The target is corrinoid adenosyltransferase from the Terrabacteria group.

Target sequence: MKIYTKKGDHGQTSLLNERVSKTDLRIEINGQIDELLVELAMFIEAIKEKGEDNIYLQLKAIYRDLFKLMSIIADKQKVLNLSINDTDITKLEQTIDSLSAHLPPLNSFIYYMGTKEAMVCQKIRAKVRGVERLMVHLFETDELDERILMYLNRLSDYFYTLGRYLNVLSGYEEEKLIL

Starting nanobody, numbered sequentially along the chain: QVQLQESGGGLVMTGGSLRLSCAVSGRTDSILVMAWFRQAPGKEREFVSGMEIILGLKYSADSVKDRFTISRDKTKNTVYLQMNSLKPEDTAVYYCAATTRGGRDSVKSPEGYDYWGQGTQVTVSS

A model of the two together, with the target as the first chain:
């Protein structure tokens, strides 16, 4: 009997299966959102130094939305009556549309290099996409409001667009990535 | 397509205040950034303060960041520069500038701006 070869595979497989349990998945999602909130807080402080309240207030509203999402995910019995609203999504879309009007059309991938703030936006976008992937798995077994996935999807587009816009403002030319 | 007209310049004593105005007309919906530049005699035009319009991001030169504040009145299509604690070194012609495009030049560079006002003189006496 080759205990190490077969037991190792079974043990590793069993541990992986245990790590994807529904309870562990909610804990994992909220851990990822907490990391996202830390990155967002650092970005908000950087934007605050530039003085104008428009983007600062929107970013703080996004912070509150994400914190609310952590509460929704933790609230299995739905006693808090919290939700992501259509207006939370619409506000993201309005900003995306306004910024996109000043961006070159995309017909290829681009490199993520740019100004420090633009690259932080891409880091936040990537973390949002990680949360979204885990949330899709949770939706396979739990009934949750579809606006949660809509919000996360739009939020990744928001930070992608914002990062590109910050590069445009600084005069940083986007470099196309050709495969 | 965009016209800019500065006003509010003049003579002021050291430590005094002035508020410059930039009236904006034409295709104002296309403006991406508004900025103030200044040019002292014999010197290059230099950035003072600017505002990105969509997000409301503000930028200031280090030499003025604690004394000058840029602001906008959307209803009047007017951008302001509030200048406090004025020093003789602030003596210059002040220009309002705007761009409708993002691009290759920083918001702090004169080359990044397509539209310019005629300028308003600010003189700070000792």

Every structure and every effect on binding described here comes from computation, with no experimental measurement behind it.

## Trial 1: G56R

With G56R in the binder's CDR2, predicted affinity falls. The glycine only grazes target E52, whereas arginine lies against target D53 and N54 and hydrogen-bonds to N54. Binder L55 also gains a backbone hydrogen bond to N54. These added contacts do not explain the loss, and the starting sequence remains the working design.

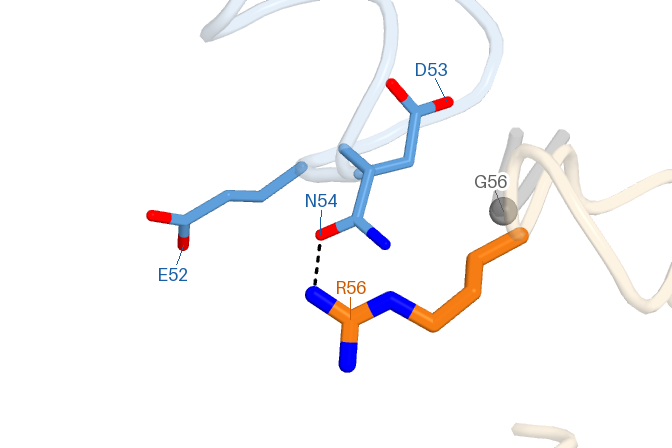
G56R beside target E52, D53 and N54, with the old side chain in gray, the new one in orange and target residues in blue. Each close-up shows one of several predicted models, with close polar atoms joined by dashes; the text counts only contacts that most of the models share.

## Trial 2: D105Y

The CDR3 change D105Y is expected to enhance affinity. Aspartate brushes only target G171, while tyrosine also reaches lightly to V168 and L169 at the end of a target helix. Binder V107 gains a backbone hydrogen bond with target L169. An uncharged ring may suit this nonpolar patch better and help the loop settle against it. D105Y joins the working design.

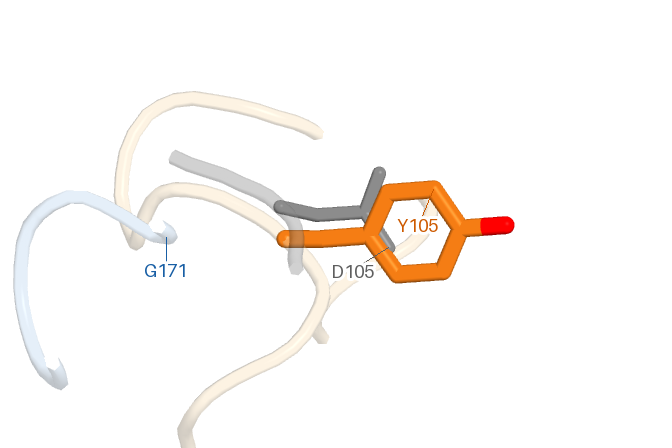
D105Y near target G171.

## Trial 3: G102N and S106K

Changing CDR3 with G102N and S106K lowers predicted affinity. Binder position 102 trades a light touch on target V168 for packing against target H102. At 106, serine rests on target S170, but the long, charged lysine only skims G171. Either change could be responsible, and neither is kept.

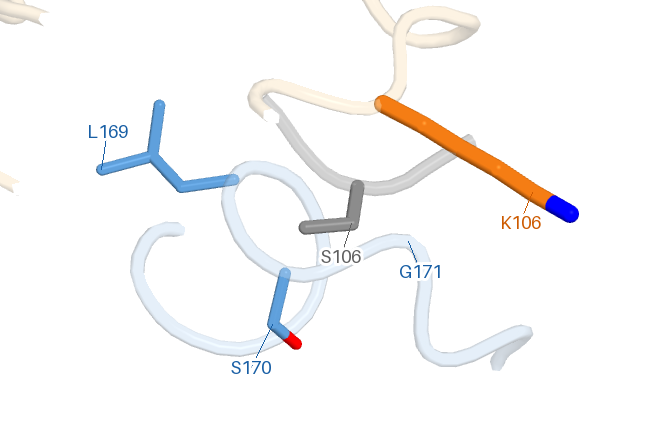
S106K with target L169, S170 and G171.

## Trial 4: L32I and S106G

Predicted affinity rises with L32I in CDR1 and S106G in CDR3. Isoleucine keeps leucine's contact with target H102 but leaves Y165. Glycine gives up serine's packing on target S170 and lies loosely along V168 through G171. Removing that side chain may let the loop follow the helix end more comfortably, though the two effects cannot be separated. Both changes are carried forward.

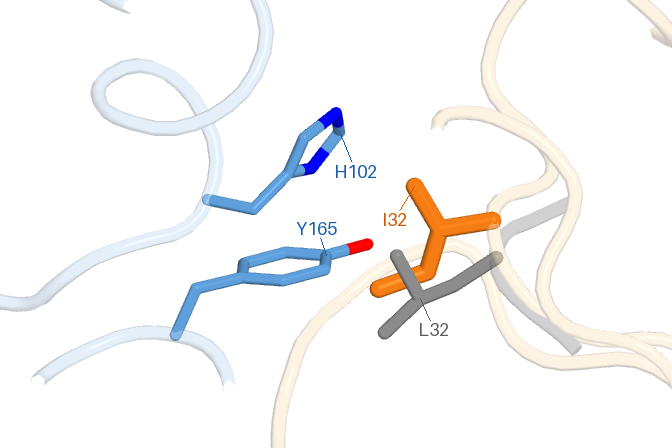
L32I with target H102 and Y165.

## Trial 5: I32F and L55R

The variant with I32F in CDR1 and L55R in CDR2 scores far below the working design. It yields no reliable model of the complex, so its contacts are unknown. Before the change, binder I32 rests on target H102, and binder L55 sits against target I55, L99 and Y165, with a backbone hydrogen bond to I55. A charge in that hydrophobic site is a plausible cause, but the bulkier phenylalanine may contribute. Both are discarded.

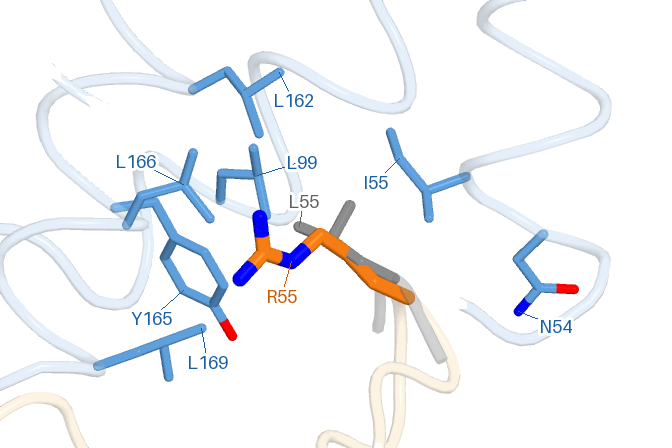
L55R, laid onto the earlier design's pose, among target I55, L99, L162 and Y165.

## Trial 6: Y59S and T100I

Together, Y59S in CDR2 and T100I in CDR3 are expected to reduce affinity sharply. Tyrosine packs against target L169 and threonine lightly meets target H102, but neither replacement holds a consistent contact. Losing the ring's cover over L169 may matter, as may losing threonine's hydroxyl. The working design is unchanged.

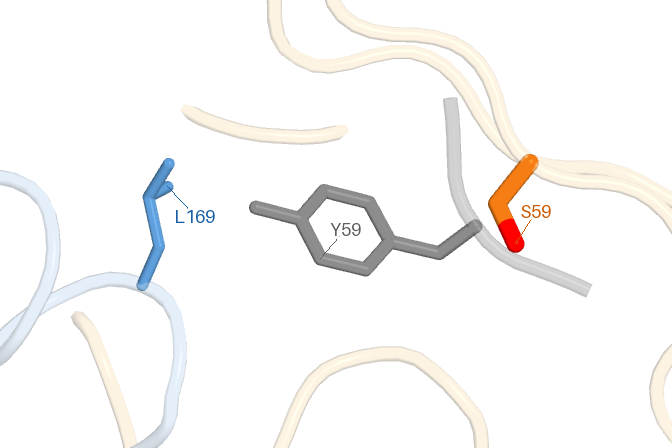
Y59S beside target L169.

## Trial 7: G102P and G112A

With G102P and G112A, both in CDR3, predicted affinity increases. Binder position 102 moves from light contact with target H102 and V168 to equally light contact with V168 and L169. Position 112 has no lasting target contact in either form. Both replacements restrict the backbone more than glycine does, so a stiffer loop could explain the gain. The pair enters the working design.

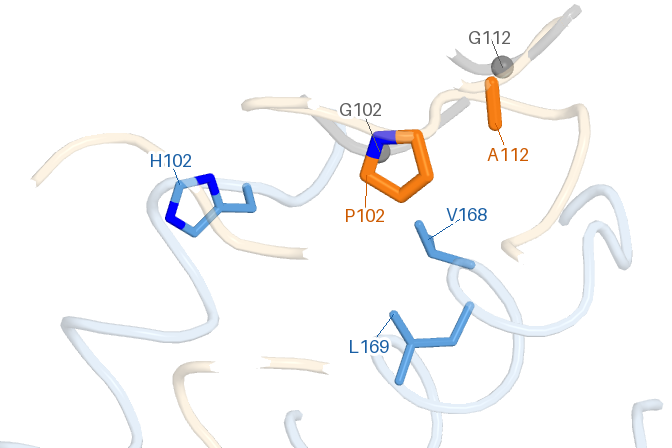
G102P and G112A, with target H102, V168 and L169.

## Trial 8: I32V and I53V

Predicted affinity decreases when I32V in CDR1 is paired with I53V in CDR2. Each side chain loses a methyl group, yet binder position 32 still packs against target H102 and position 53 still grazes target N54. The contacts offer no clear explanation, and both isoleucines stay.

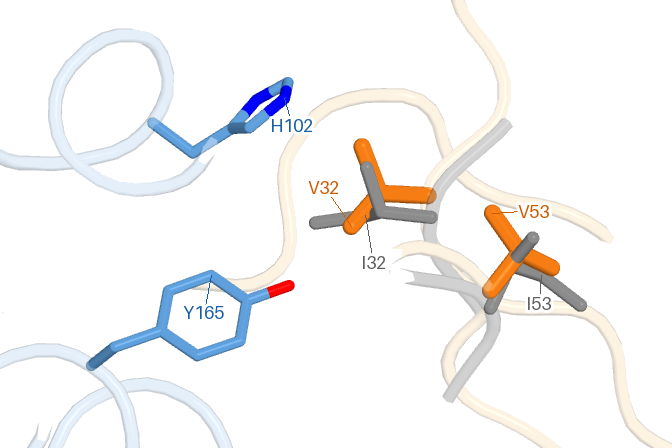
I32V and I53V, with target H102 and Y165.

## Trial 9: L57Y and Y59M

The CDR2 changes L57Y and Y59M bring a large fall in predicted affinity. Leucine fits against target I47, K50 and I55, whereas tyrosine makes only glancing contact with I47, I55 and L169. Methionine loses Y59's light contacts with target K50 and L169, and binder K58 loses its backbone hydrogen bond with K50. The pair seems to loosen this stretch of CDR2 and is dropped.

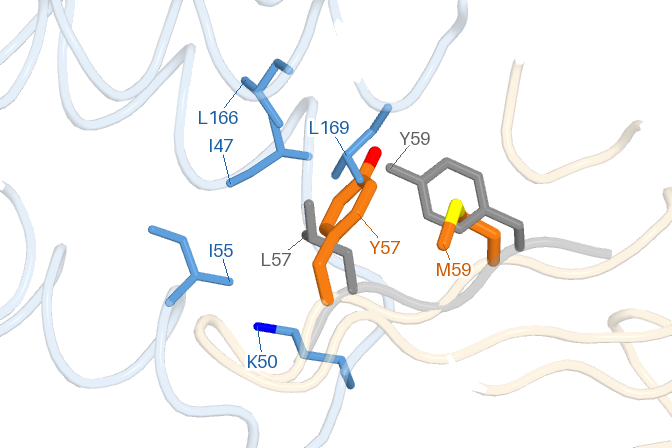
L57Y and Y59M near target I47, K50, I55 and L169.

## Trial 10: G103S and R104I

With G103S and R104I in CDR3, the design scores well below the working design. Old and new residues alike just brush the target, position 103 at V168 and position 104 at G171. Binder Y59 even gains packing on target L169. Contacts do not account for the drop, which might reflect the loss of glycine's flexibility or arginine's charge. Neither change is retained.

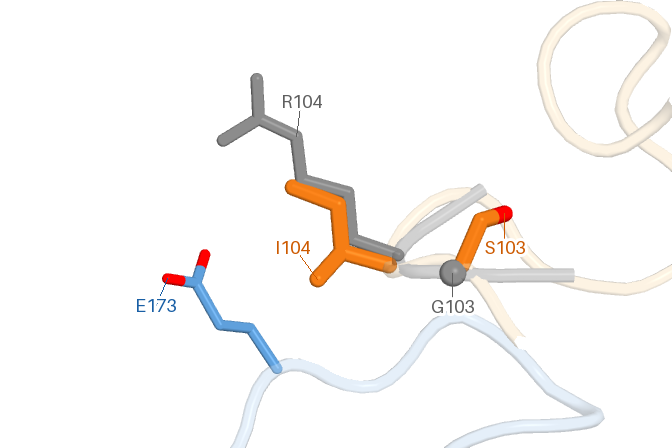
G103S and R104I, with target E173.

## Trial 11: G56N

G56N in CDR2 leaves predicted affinity about level. Glycine skims target K50, D53 and N54, while asparagine hydrogen-bonds to the D53 backbone and packs against N54. Binder I32 gains contact with target Y165, and binder L57 with N54. However, L57 leaves target I47 and I55, and binder I54 loses its backbone hydrogen bond to N54. Gains and losses appear to cancel, and G56 stays.

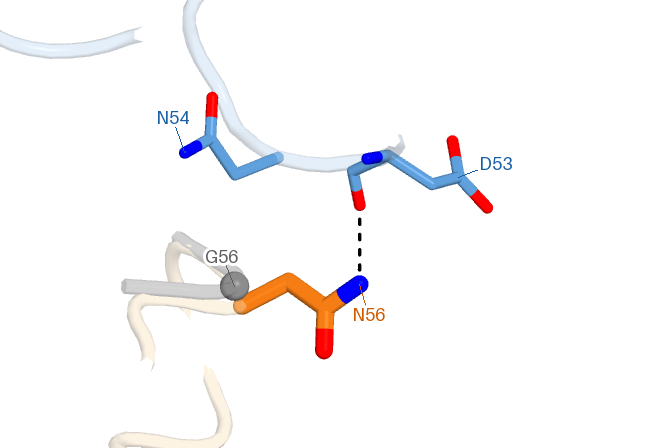
G56N beside target D53 and N54.

## Trial 12: G103I and R104Q

The CDR3 pair G103I and R104Q is expected to reduce affinity. Isoleucine packs against target V168 and L169, where glycine only grazes V168, and glutamine loses arginine's faint contact with target G171. Binder Y59 gains packing on L169, while binder L57 loses it on target K50. As in trial 10, removing the glycine or the arginine may be the cost. The working design keeps both.

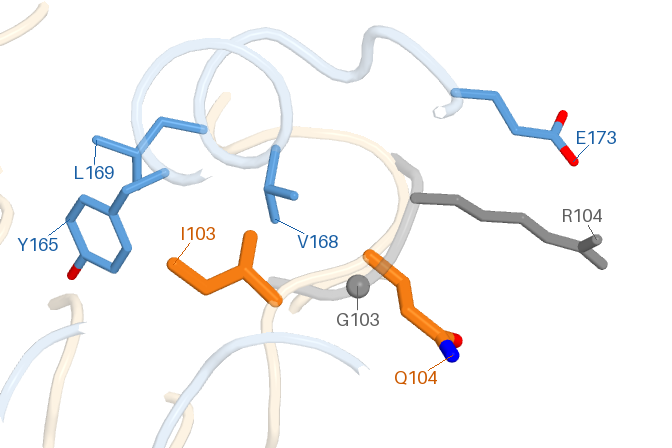
G103I and R104Q with target Y165, V168, L169 and E173.

## Trial 13: L55R and K58E

Predicted affinity falls steeply with L55R and K58E in CDR2. No dependable pose emerges. In the working design, binder L55 nestles among target I55, L99, L162 and Y165, and the backbones of binder L55 and K58 bond to target I55 and K50, respectively. The resemblance to trial 5 points toward the arginine, although it is never tested alone and K58E also reverses a charge. Both are set aside.

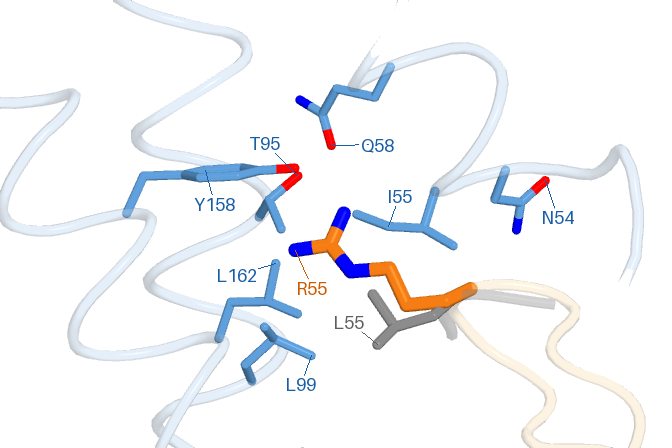
L55R, laid onto the earlier design's pose, near target N54, I55, L99 and L162.

## Trial 14: L55V

On its own, L55V in CDR2 causes a large decrease in predicted affinity. Valine keeps the backbone hydrogen bond with target I55 and the packing on I55 and L99, but no longer reaches L162 or Y165. Binder I54 loses its bond to target N54 and its contact with S98. New packing of binder I54 on target H102 and of Y59 on L169 does not compensate. The site seems to need leucine's reach as well as its hydrophobicity, and L55 stays.

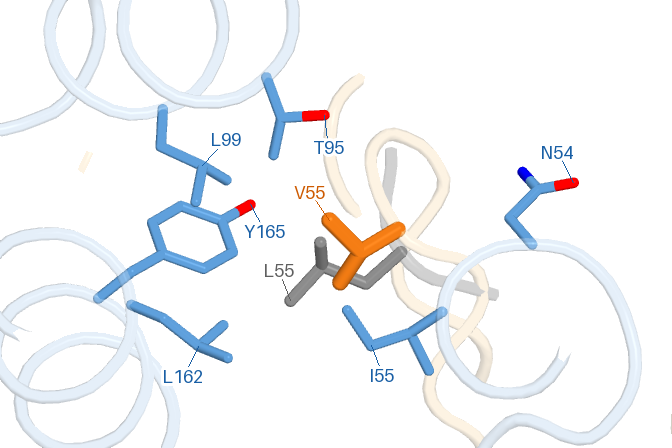
L55V among target I55, L99, L162 and Y165.

## Trial 15: E52S and P102G

Combining E52S in CDR2 with P102G in CDR3 scores far below the working design. The complex cannot be modelled with confidence. Binder E52 had hydrogen-bonded to target Y165 and packed against Y165 and L169, while P102 had brushed target V168 and L169. Earlier designs dock with glycine at 102, which suggests that the short serine is the greater problem. Neither change is adopted.

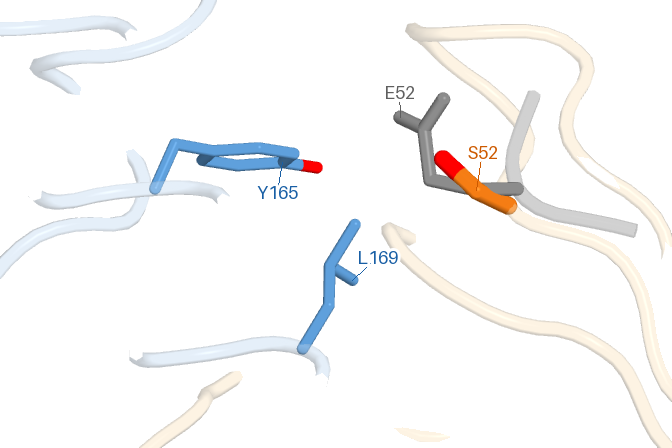
E52S beside target Y165 and L169.

## Trial 16: S30N and L55I

With S30N in CDR1 and L55I in CDR2, predicted affinity falls. Binder position 30 grazes target H102 either way. Isoleucine at 55 keeps the backbone bond to target I55 and packs against I55, L99 and Y165, but misses L162. Binder I54 gains contact with target H102 but loses its bond to N54, and binder L57 leaves target I55. As with valine, branching near the backbone may fit poorly, though S30N could share the blame. Both are left out.

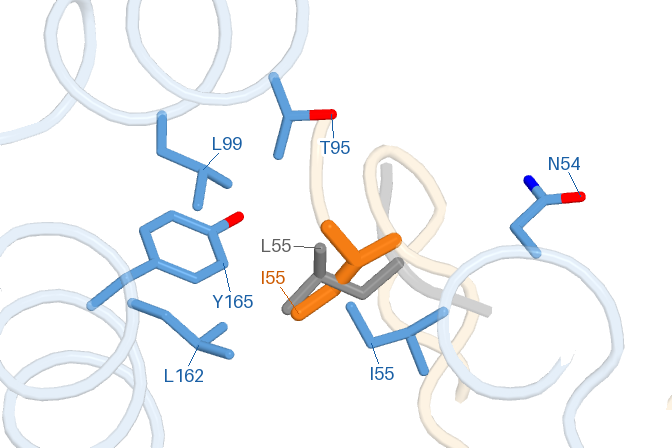
L55I among target I55, L99, L162 and Y165.

## The resulting design

The best design dates from trial 7 and carries L32I, G102P, D105Y, S106G and G112A. Its predicted affinity is far above that of the start, and its interface is modelled with confidence.

Final sequence: QVQLQESGGGLVMTGGSLRLSCAVSGRTDSIIVMAWFRQAPGKEREFVSGMEIILGLKYSADSVKDRFTISRDKTKNTVYLQMNSLKPEDTAVYYCAATTRPGRYGVKSPEAYDYWGQGTQVTVSS

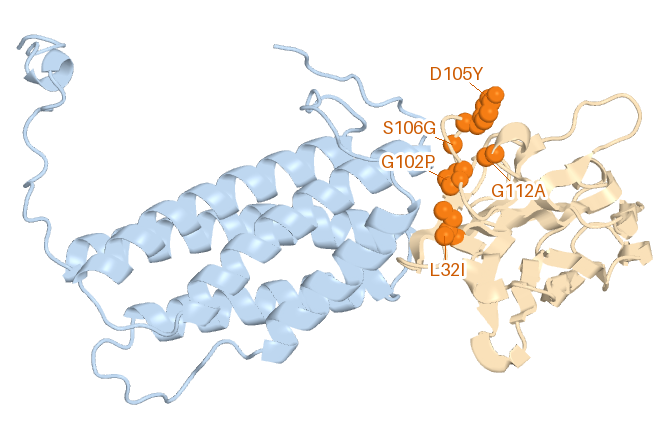
The whole final complex, with the target in pale blue, the binder in pale orange and side chains that differ from the start as orange spheres.

## What the predictions favor

CDR2 carries most of this largely helical site. The predictions favor leucine at binder position 55, reaching target I55, L99, L162 and Y165. It is flanked by hydrophobic I54 on target S98 and L99, and by L57 on target I47, K50 and I55. Binder E52 supplies a hydrogen bond to target Y165, and the backbones of binder I54, L55 and K58 bond to target N54, I55 and K50.

At the edges, binder I32 and the backbone of T100 meet target H102, while binder V107 packs against and bonds to target L169. Tyrosine is favored over aspartate at binder position 105. P102, G106 and A112, like I32, have support only from paired changes.

The predictions argue against valine at binder position 55 and arginine at 56. Paired changes also caution against arginine or isoleucine at 55, and against replacing binder E52, L57, Y59, G103 or R104. Extra contacts are not reliably rewarded, and the gains come from changes that leave the CDR2 sequence intact.